Burying greasy side chains can hold two proteins together, but only if their shapes match and nearby polar groups keep water or find new partners. That is the problem posed by this bacterial DUF3597 domain-containing protein, whose largely helical site mixes hydrophobic and charged residues.

Target sequence: MSILGNILGKIFKRKDEPKAPSAPSQPAPTSTPVQPQVTAAAATAPQPAPAVDVAGILDFMNEQRDQKLNWRTSIVDLMKLCGMESSLAERKELADELGYTGDKSDSASMNIWLHKQVLQKIVDNGGQLPGDMTP

Starting 84-residue minibinder: QSSSKSDRILLKILENILKQFKAYIEKFEKKDKQLEQQHQQQQQQQQQDDEEFFRRRRRRRRRARRNLQQFQQMIKNIKRKLSQ

Predicted structure:
């Protein structure tokens, strides 16, 4: 009898991120006349740097916590997960630094804006987030 | 505000993420050592289940290390832009 087998029998994650390419969405080709499509340009087009899986990083950190944080929906939780102060005063200061022009006493609206701005900045600089989180 | 100020704010946020991510990776790896030591002391009986468990943890560790390297490069690139 195996102690480790007993443990494994209780904990089985299968959520293997699937990764088989989901072949179905072959993009429809573009319209007509393909100029010899810039084969040279396509070959020399700047290749995108590999996107950094920021969602995977944040999920990994969250997985190690006893109490999970909702970093996908909450700027406060995102800041806590990142080791930052997340008090209202700190959020107002961050909002000023990022150029928020709304009413900072409406903290709900400010928080929503902050969350979007931080995530958008990460994406703009090569981070990758789930598509449903892009602004 | 200027995009340089916005980039400096982003860099600060990313450095905090990097610091926390490195700490969590080290914690994960320490746990792996502890689990492997316990496994070695009790081992002999259920080789297949144990192999799958440690294979899954090794995959997760390697992915985290790969993401760390990519994230460090992203920060390095941002720092290079700021130092012009």
């Amino acid at each position: 009898m195996s102690i480790l087998g007993n443990i494994l029998g209780k904990i089985f994650k299968r959520k293997d991120e699937p990764k088989a390419p989901s072949a179905p969405s072959q993009p429809a080709p573009t319209s007509t006349p393909v100029q010899p499509q810039v084969t040279a340009a396509a070959a020399t087009a700047p290749q995108p740097a590999p996107a950094v899986d920021v969602a995977g990083i944040l999920d990994f950190m969250n997985e190690q916590r006893d109490q999970k944080l909702n970093w996908r929906t909450s700027i406060v939780d995102l800041m806590k997960l990142c080791g930052m102060e997340s008090s209202l005063a700190e959020r107002k200061e961050l909002a000023d630094e990022l150029g928020y022009t709304g009413d900072k006493s409406d903290s709900a609206s400010m928080n929503i804006w902050l969350h979007k701005q931080v995530l958008q900045k990460i994406v703009d600089n090569g981070g990758q987030l789930p598509g449903d989180m892009t602004p | 505000q200027s995009s340089s100020k916005s980039d400096r704010i982003l860099l600060k946020i990313l450095e905090n993420i990097l610091k926390q991510f490195k700490a969590y990776i080290e914690k994960f790896e320490k746990k792996d050592k502890q689990l492997e030591q316990q496994h070695q002391q009790q081992q002999q009986q259920q080789q297949q289940d144990d192999e799958e468990f440690f294979r899954r943890r090794r995959r997760r560790r390697r992915r985290a290390r790969r993401n760390l390297q990519q994230f460090q490069q992203m920060i390095k690139n941002i720092k290079r832009k700021l130092s012009q």

All structures and binding outcomes here are computed predictions, with nothing measured experimentally. Each variant makes replacements in the incumbent, the best binder so far, and they carry forward only if it takes over.

I9V/I13F/I17M: a better binder, by prediction, and the new incumbent. The start has no reliable placement, but helix 1 now docks. V9 meets target L94, E97 and L98; F13 nestles among target L78, M79, M84, L94 and V118; and M17 reaches target V54, I57, L58 and C82. A broad ring and a flexible methionine may fill this surface better than branched isoleucines, though no replacement is tested alone.

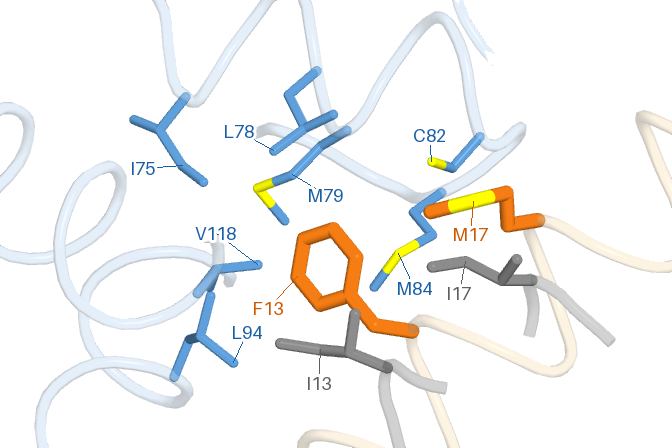
I13F/I17M, with old side chains gray, new ones orange, and target residues, including L78, M79 and C82, blue. Throughout, dashed lines are the polar contacts of just the one model drawn; the text follows the consensus of the predictions, so the two can differ.

With M17L/Q48E/E51I, predicted binding stays put. L17 keeps target L58 and C82 but trades V54 and I57 for M61, while positions 48 and 51 release target R14, I7, K10 and I11. The binder shifts and loses some other packing, yet leucine seems an adequate hydrophobic substitute.

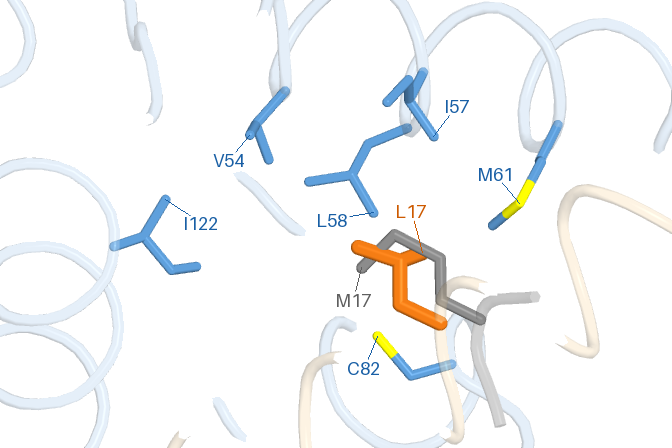
M17L among target V54, I57, L58, M61 and C82.

For Q20Y/F21L/F54L, the modelled interface binds worse. In the incumbent, Q20 lies against target C82 and G83, F21 covers target I57, F60 and M61, and F54 has no lasting partner. The variant cannot be placed reliably, so crowding at 20 and a missing ring at 21 are only possible causes.

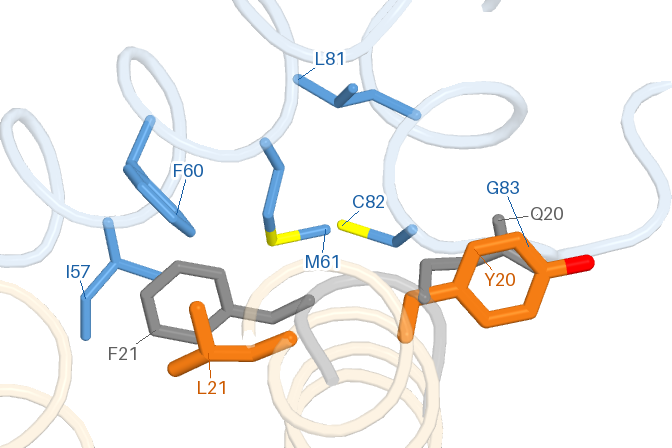
Q20Y/F21L beside target I57, F60, M61, C82 and G83.

Set against the incumbent, F13N/E36Q is predicted to be far inferior. No dependable docking remains. E36 only grazes target L4, so suspicion falls on exchanging F13 for a small polar amide amid the target's leucines and methionines.

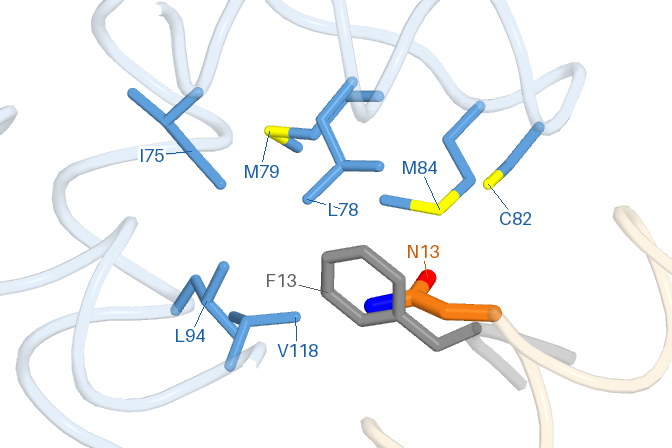
F13N among target L78, M79, M84, L94 and V118.

L10W/Q20V/N67I is expected to bind less avidly than the incumbent. Its placement becomes uncertain, and three contact sites change together: L10 on target K121, I122 and N125, Q20 on target C82 and G83, and N67 on target I57. Tryptophan may be too bulky, but its effect is not isolated.

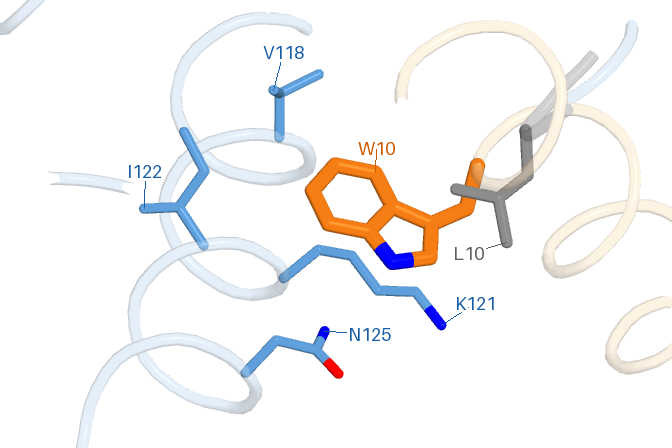
L10W beside target V118, K121, I122 and N125.

The computed verdict on S6D/D7A/R56H is inconsequential. S6's hydrogen bond to target K121 becomes a salt bridge from D6, while A7 gives up a glancing contact with that lysine and position 56 stays unengaged. The binder shifts, bringing F53 onto target L8. Moving the negative charge along by one residue may be an even trade.

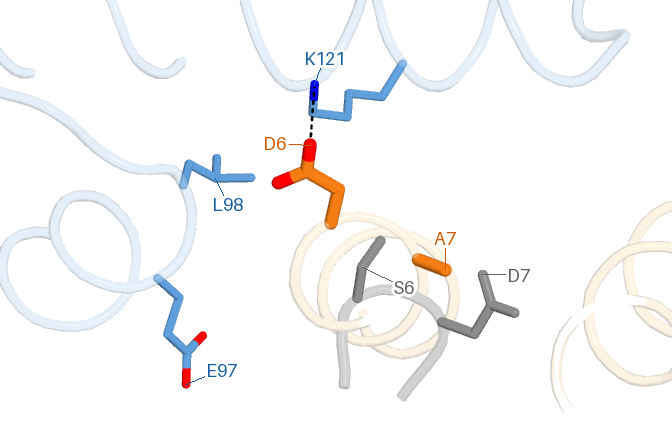
S6D/D7A near target E97, L98 and K121.

D7V/N16D/F71V: a far worse binder in the prediction. No convincing complex forms. N16 normally rests on target C82 and M84, where a charge could be costly to bury, and valine has less reach than F71, which covers target V52 and I57. V7 also removes a charge near target K121.

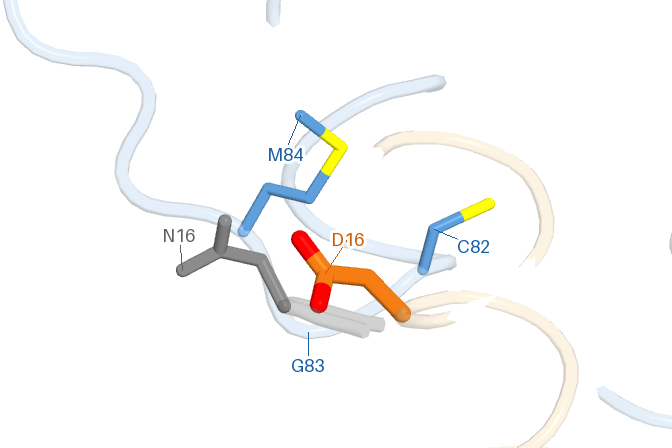
N16D beside target C82, G83 and M84.

With F21I/Y24S/Q70L, predicted binding goes down. The incumbent's F21 and Y24 share target F60 and M61, with Y24 extending to target Q64 and R65, while Q70 touches target V52. The variant has no settled position, plausibly because two broad rings give way to smaller side chains.

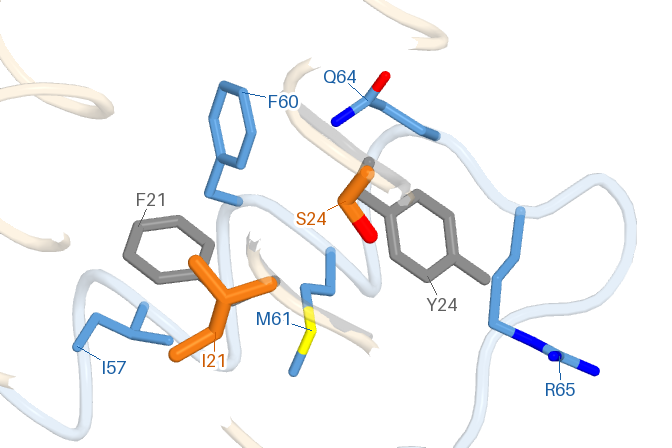
F21I/Y24S, overlaid on the earlier pose, with target I57, F60, M61, Q64 and R65.

For F13L/M17E, the modelled interface binds far worse. Docking becomes unreliable. Leucine shrinks the side chain facing target L78 and V118, and glutamate brings charge to methionine's place against target V54, I57 and L58. Those hydrocarbons would offer a carboxylate little in return for its lost water.

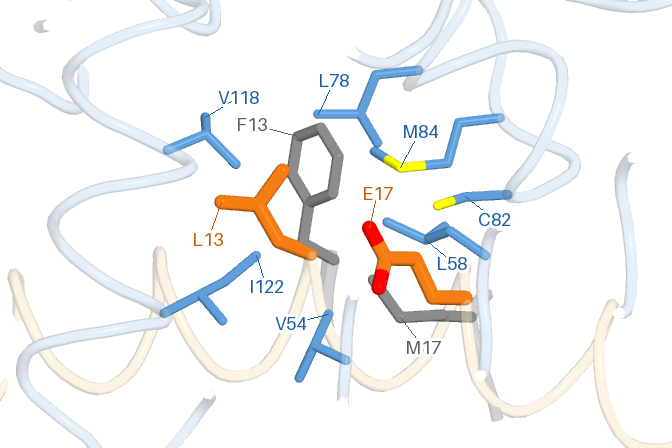
F13L/M17E, overlaid on the earlier pose, with target V54, L58, L78, C82 and V118.

Set against the incumbent, E51K/E52D is indistinguishable in predicted binding. K51 abandons packing on target I7, K10 and I11 and a hydrogen bond to the I11 backbone, while previously unengaged position 52 picks up target F12. E51's contacts appear dispensable or easily offset.

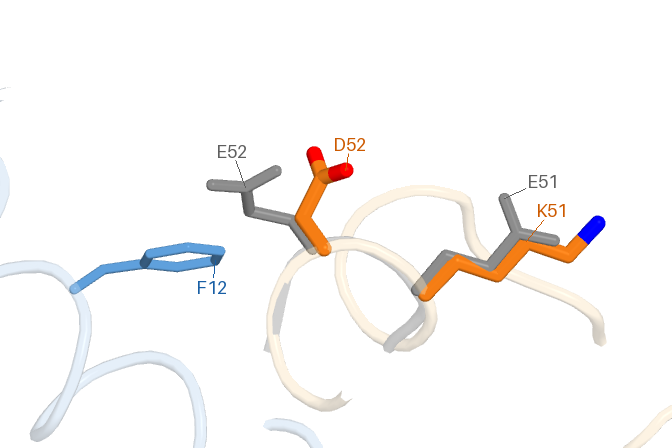
E51K/E52D near target F12, with the old binder overlaid on the new pose.

F21Y/K27I/R58L is expected to bind about as well as the incumbent. Y21 retains target I57, F60 and M61, suggesting that the ring does the same job with a hydroxyl attached. Faint contacts from K27 to target Q64 and R58 to target L8 disappear, as does F28's packing on target Q64.

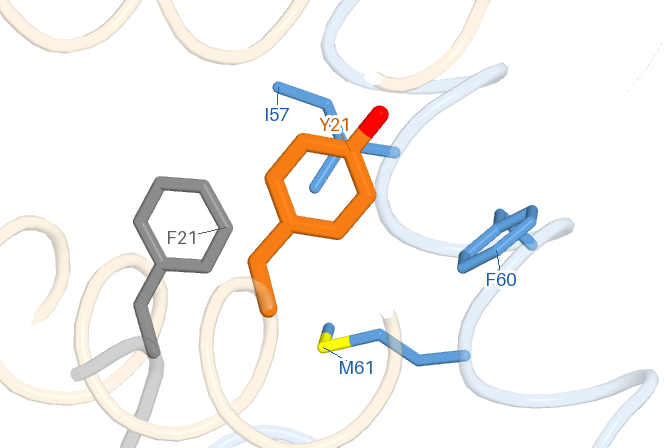
F21Y against target I57, F60 and M61.

The computed verdict on F13K/Q47M/E51S is strongly detrimental. The binder finds no trustworthy placement. Q47 has no regular partner, and E51's contacts have been lost before without harm, so the likely cause is charged lysine in F13's oily pocket around target L78 and M79.

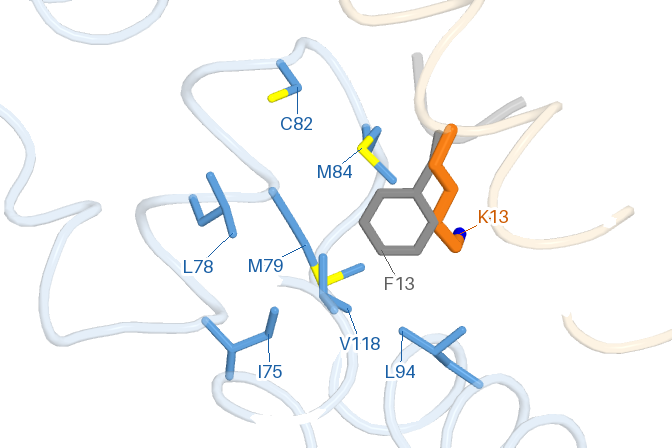
F13K among target L78, M79, M84, L94 and V118.

V9D/F13L/R56Q: a worse binder, as modelled. Its position on the target is unresolved. R56 has no lasting contact to lose, but D9 puts an acid where valine meets target L94, L98 and the like-charged E97. Repulsion, charge burial and loss of the F13 ring could all contribute.

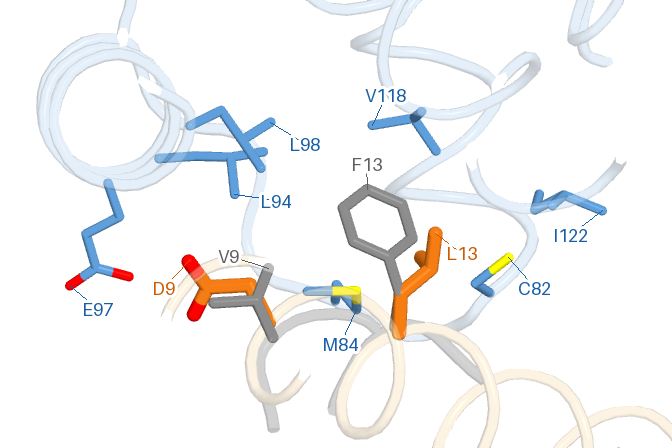
V9D/F13L near target M84, L94, E97, L98 and V118.

With L14F/F28G/Q43V, predicted binding goes down. F14 packs on target I122, which leucine only brushes, but G28 surrenders target F60 and Q64; position 43 remains free. As the binder shifts, Y24, N67 and M74 lose target F60, I57 and N125, respectively. Glycine may loosen the helix, or the larger F14 may displace it.

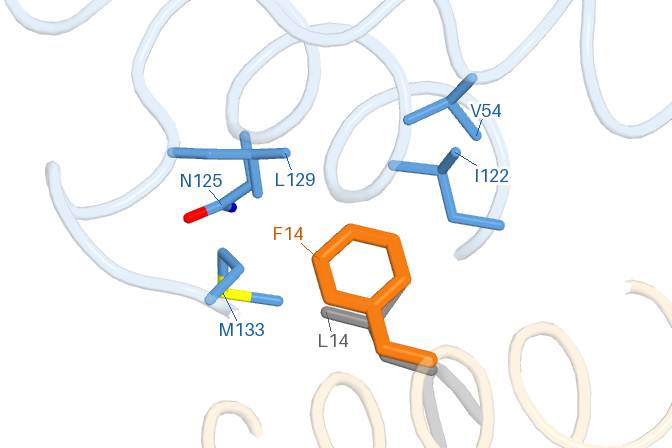
L14F near target V54, I122 and N125.

For Q42E/Q44G, the modelled interface binds far better, making this the incumbent. Neither glutamine holds the target steadily, whereas E42 packs on target S2 and I3, hydrogen bonding to the serine and the isoleucine's backbone. The binder resettles, with Q38, D50 and F53 gaining target I3, L4 and L8, respectively. G44 makes no stable contact but may let the loop turn more easily, so credit stays with the pair.

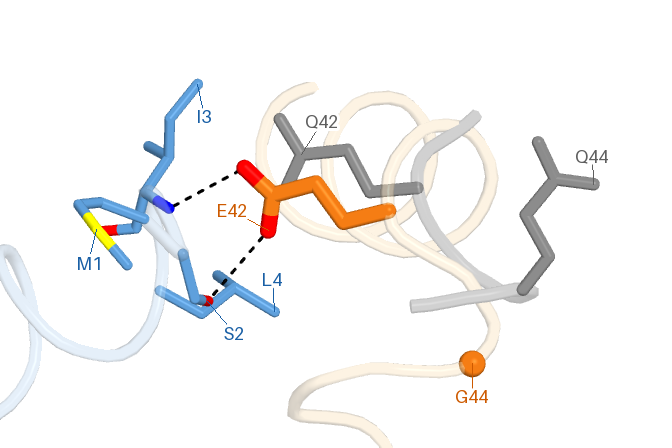
Q42E/Q44G near target M1, S2, I3 and L4, with the old binder overlaid on the new pose.

Set against this incumbent, L10W/K27V is predicted to be far inferior. W10 keeps target K121 but exchanges I122 and N125 for L98 and V118. Although F13 gains target C82, S6 loses its hydrogen bond to target K121, and V9 and K12 lose target L98 and M84. Position 27 skims target Q64 either way, so tryptophan's bulk probably disturbs its neighbours.

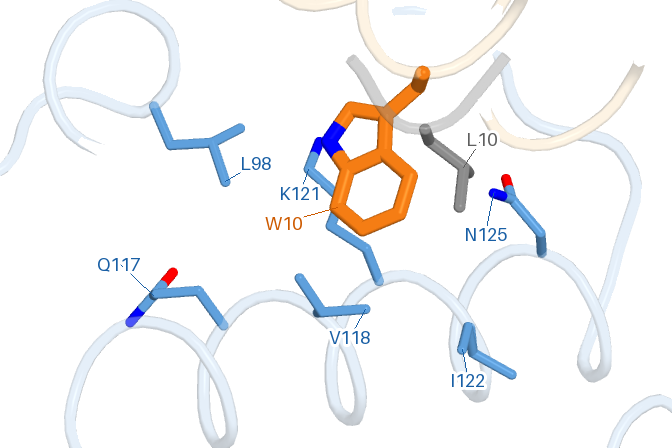
L10W among target L98, V118, K121, I122 and N125.

H39Y/Q43G/F71L is expected to bind more avidly, and becomes the incumbent. H39 meets only target L4, while the larger Y39 spans I3, L4 and I7. G43 grazes target I3, and L71 keeps target I57 but drops V52. K31 and L35 gain target F12 and I11, although E42 loses its bond to the target I3 backbone. Wider hydrophobic coverage of the target's first helix may outweigh the losses.

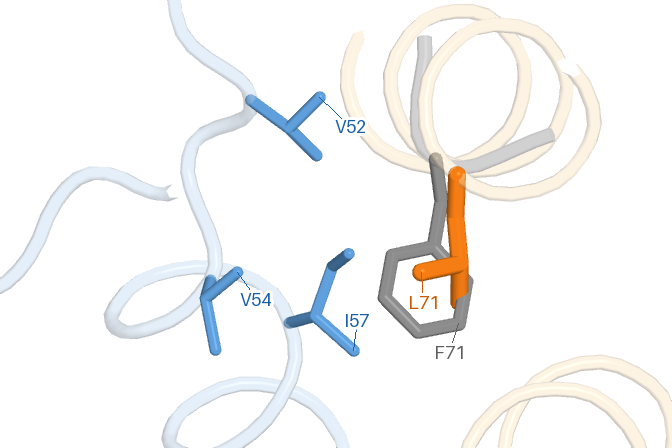
F71L beside target V52, V54 and I57.

The computed verdict on L10A/K31Q/Q38A is neutral. A10 retains only target K121, but L14 and M74 take up target I122 and D7 bonds to target N125, perhaps compensating even as polar bonds to target K121 lapse. Positions 31 and 38 still touch target F12 and I7.

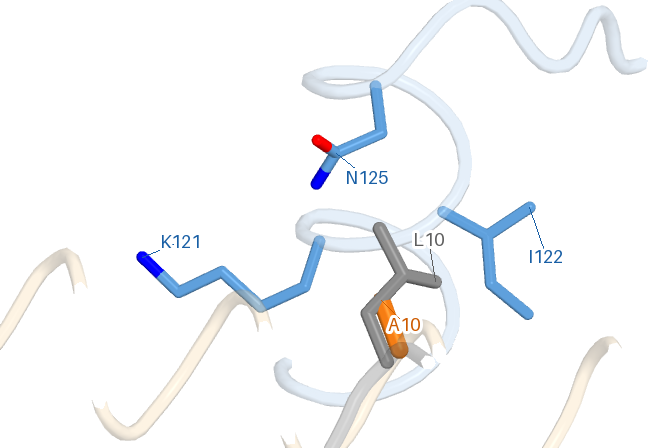
L10A beside target K121, I122 and N125.

The best design overall carries I9V/I13F/I17M/H39Y/Q42E/Q43G/Q44G/F71L. It has a confidently modelled interface and is predicted to bind far better than the start.

Final sequence: QSSSKSDRVLLKFLENMLKQFKAYIEKFEKKDKQLEQQYQQEGGQQQQDDEEFFRRRRRRRRRARRNLQQLQQMIKNIKRKLSQ

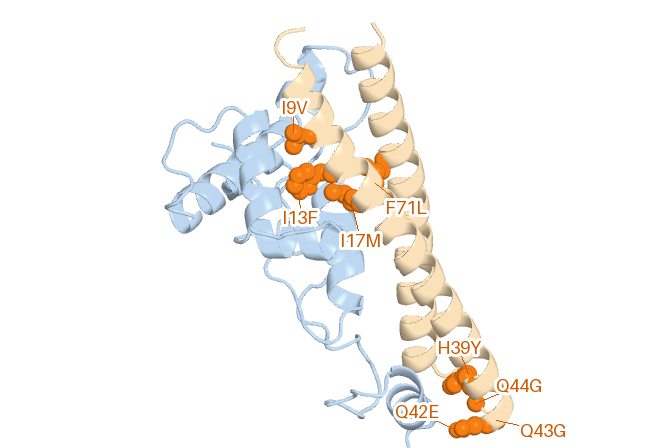
The final complex, with the target pale blue, the binder pale orange and side chains changed from the start as orange spheres.

The predictions favor a long hydrophobic face on binder helix 1, though grouped replacements make each assignment an inference. At its heart are valine at 9, phenylalanine at 13 in the pocket around target L78 and M79, and methionine or leucine at 17. Rings at 21, 24 and 28 surround target F60, with phenylalanine or tyrosine serving at 21. Near the target's N-terminus, the favored combination is Y39 and E42 followed by loop glycines, while positions 51 and 56 tolerate change. What to avoid is charge at 9, 13, 16 or 17, a smaller or polar residue at 13, stripping the rings around target F60, and tryptophan at 10, where leucine or even alanine fits.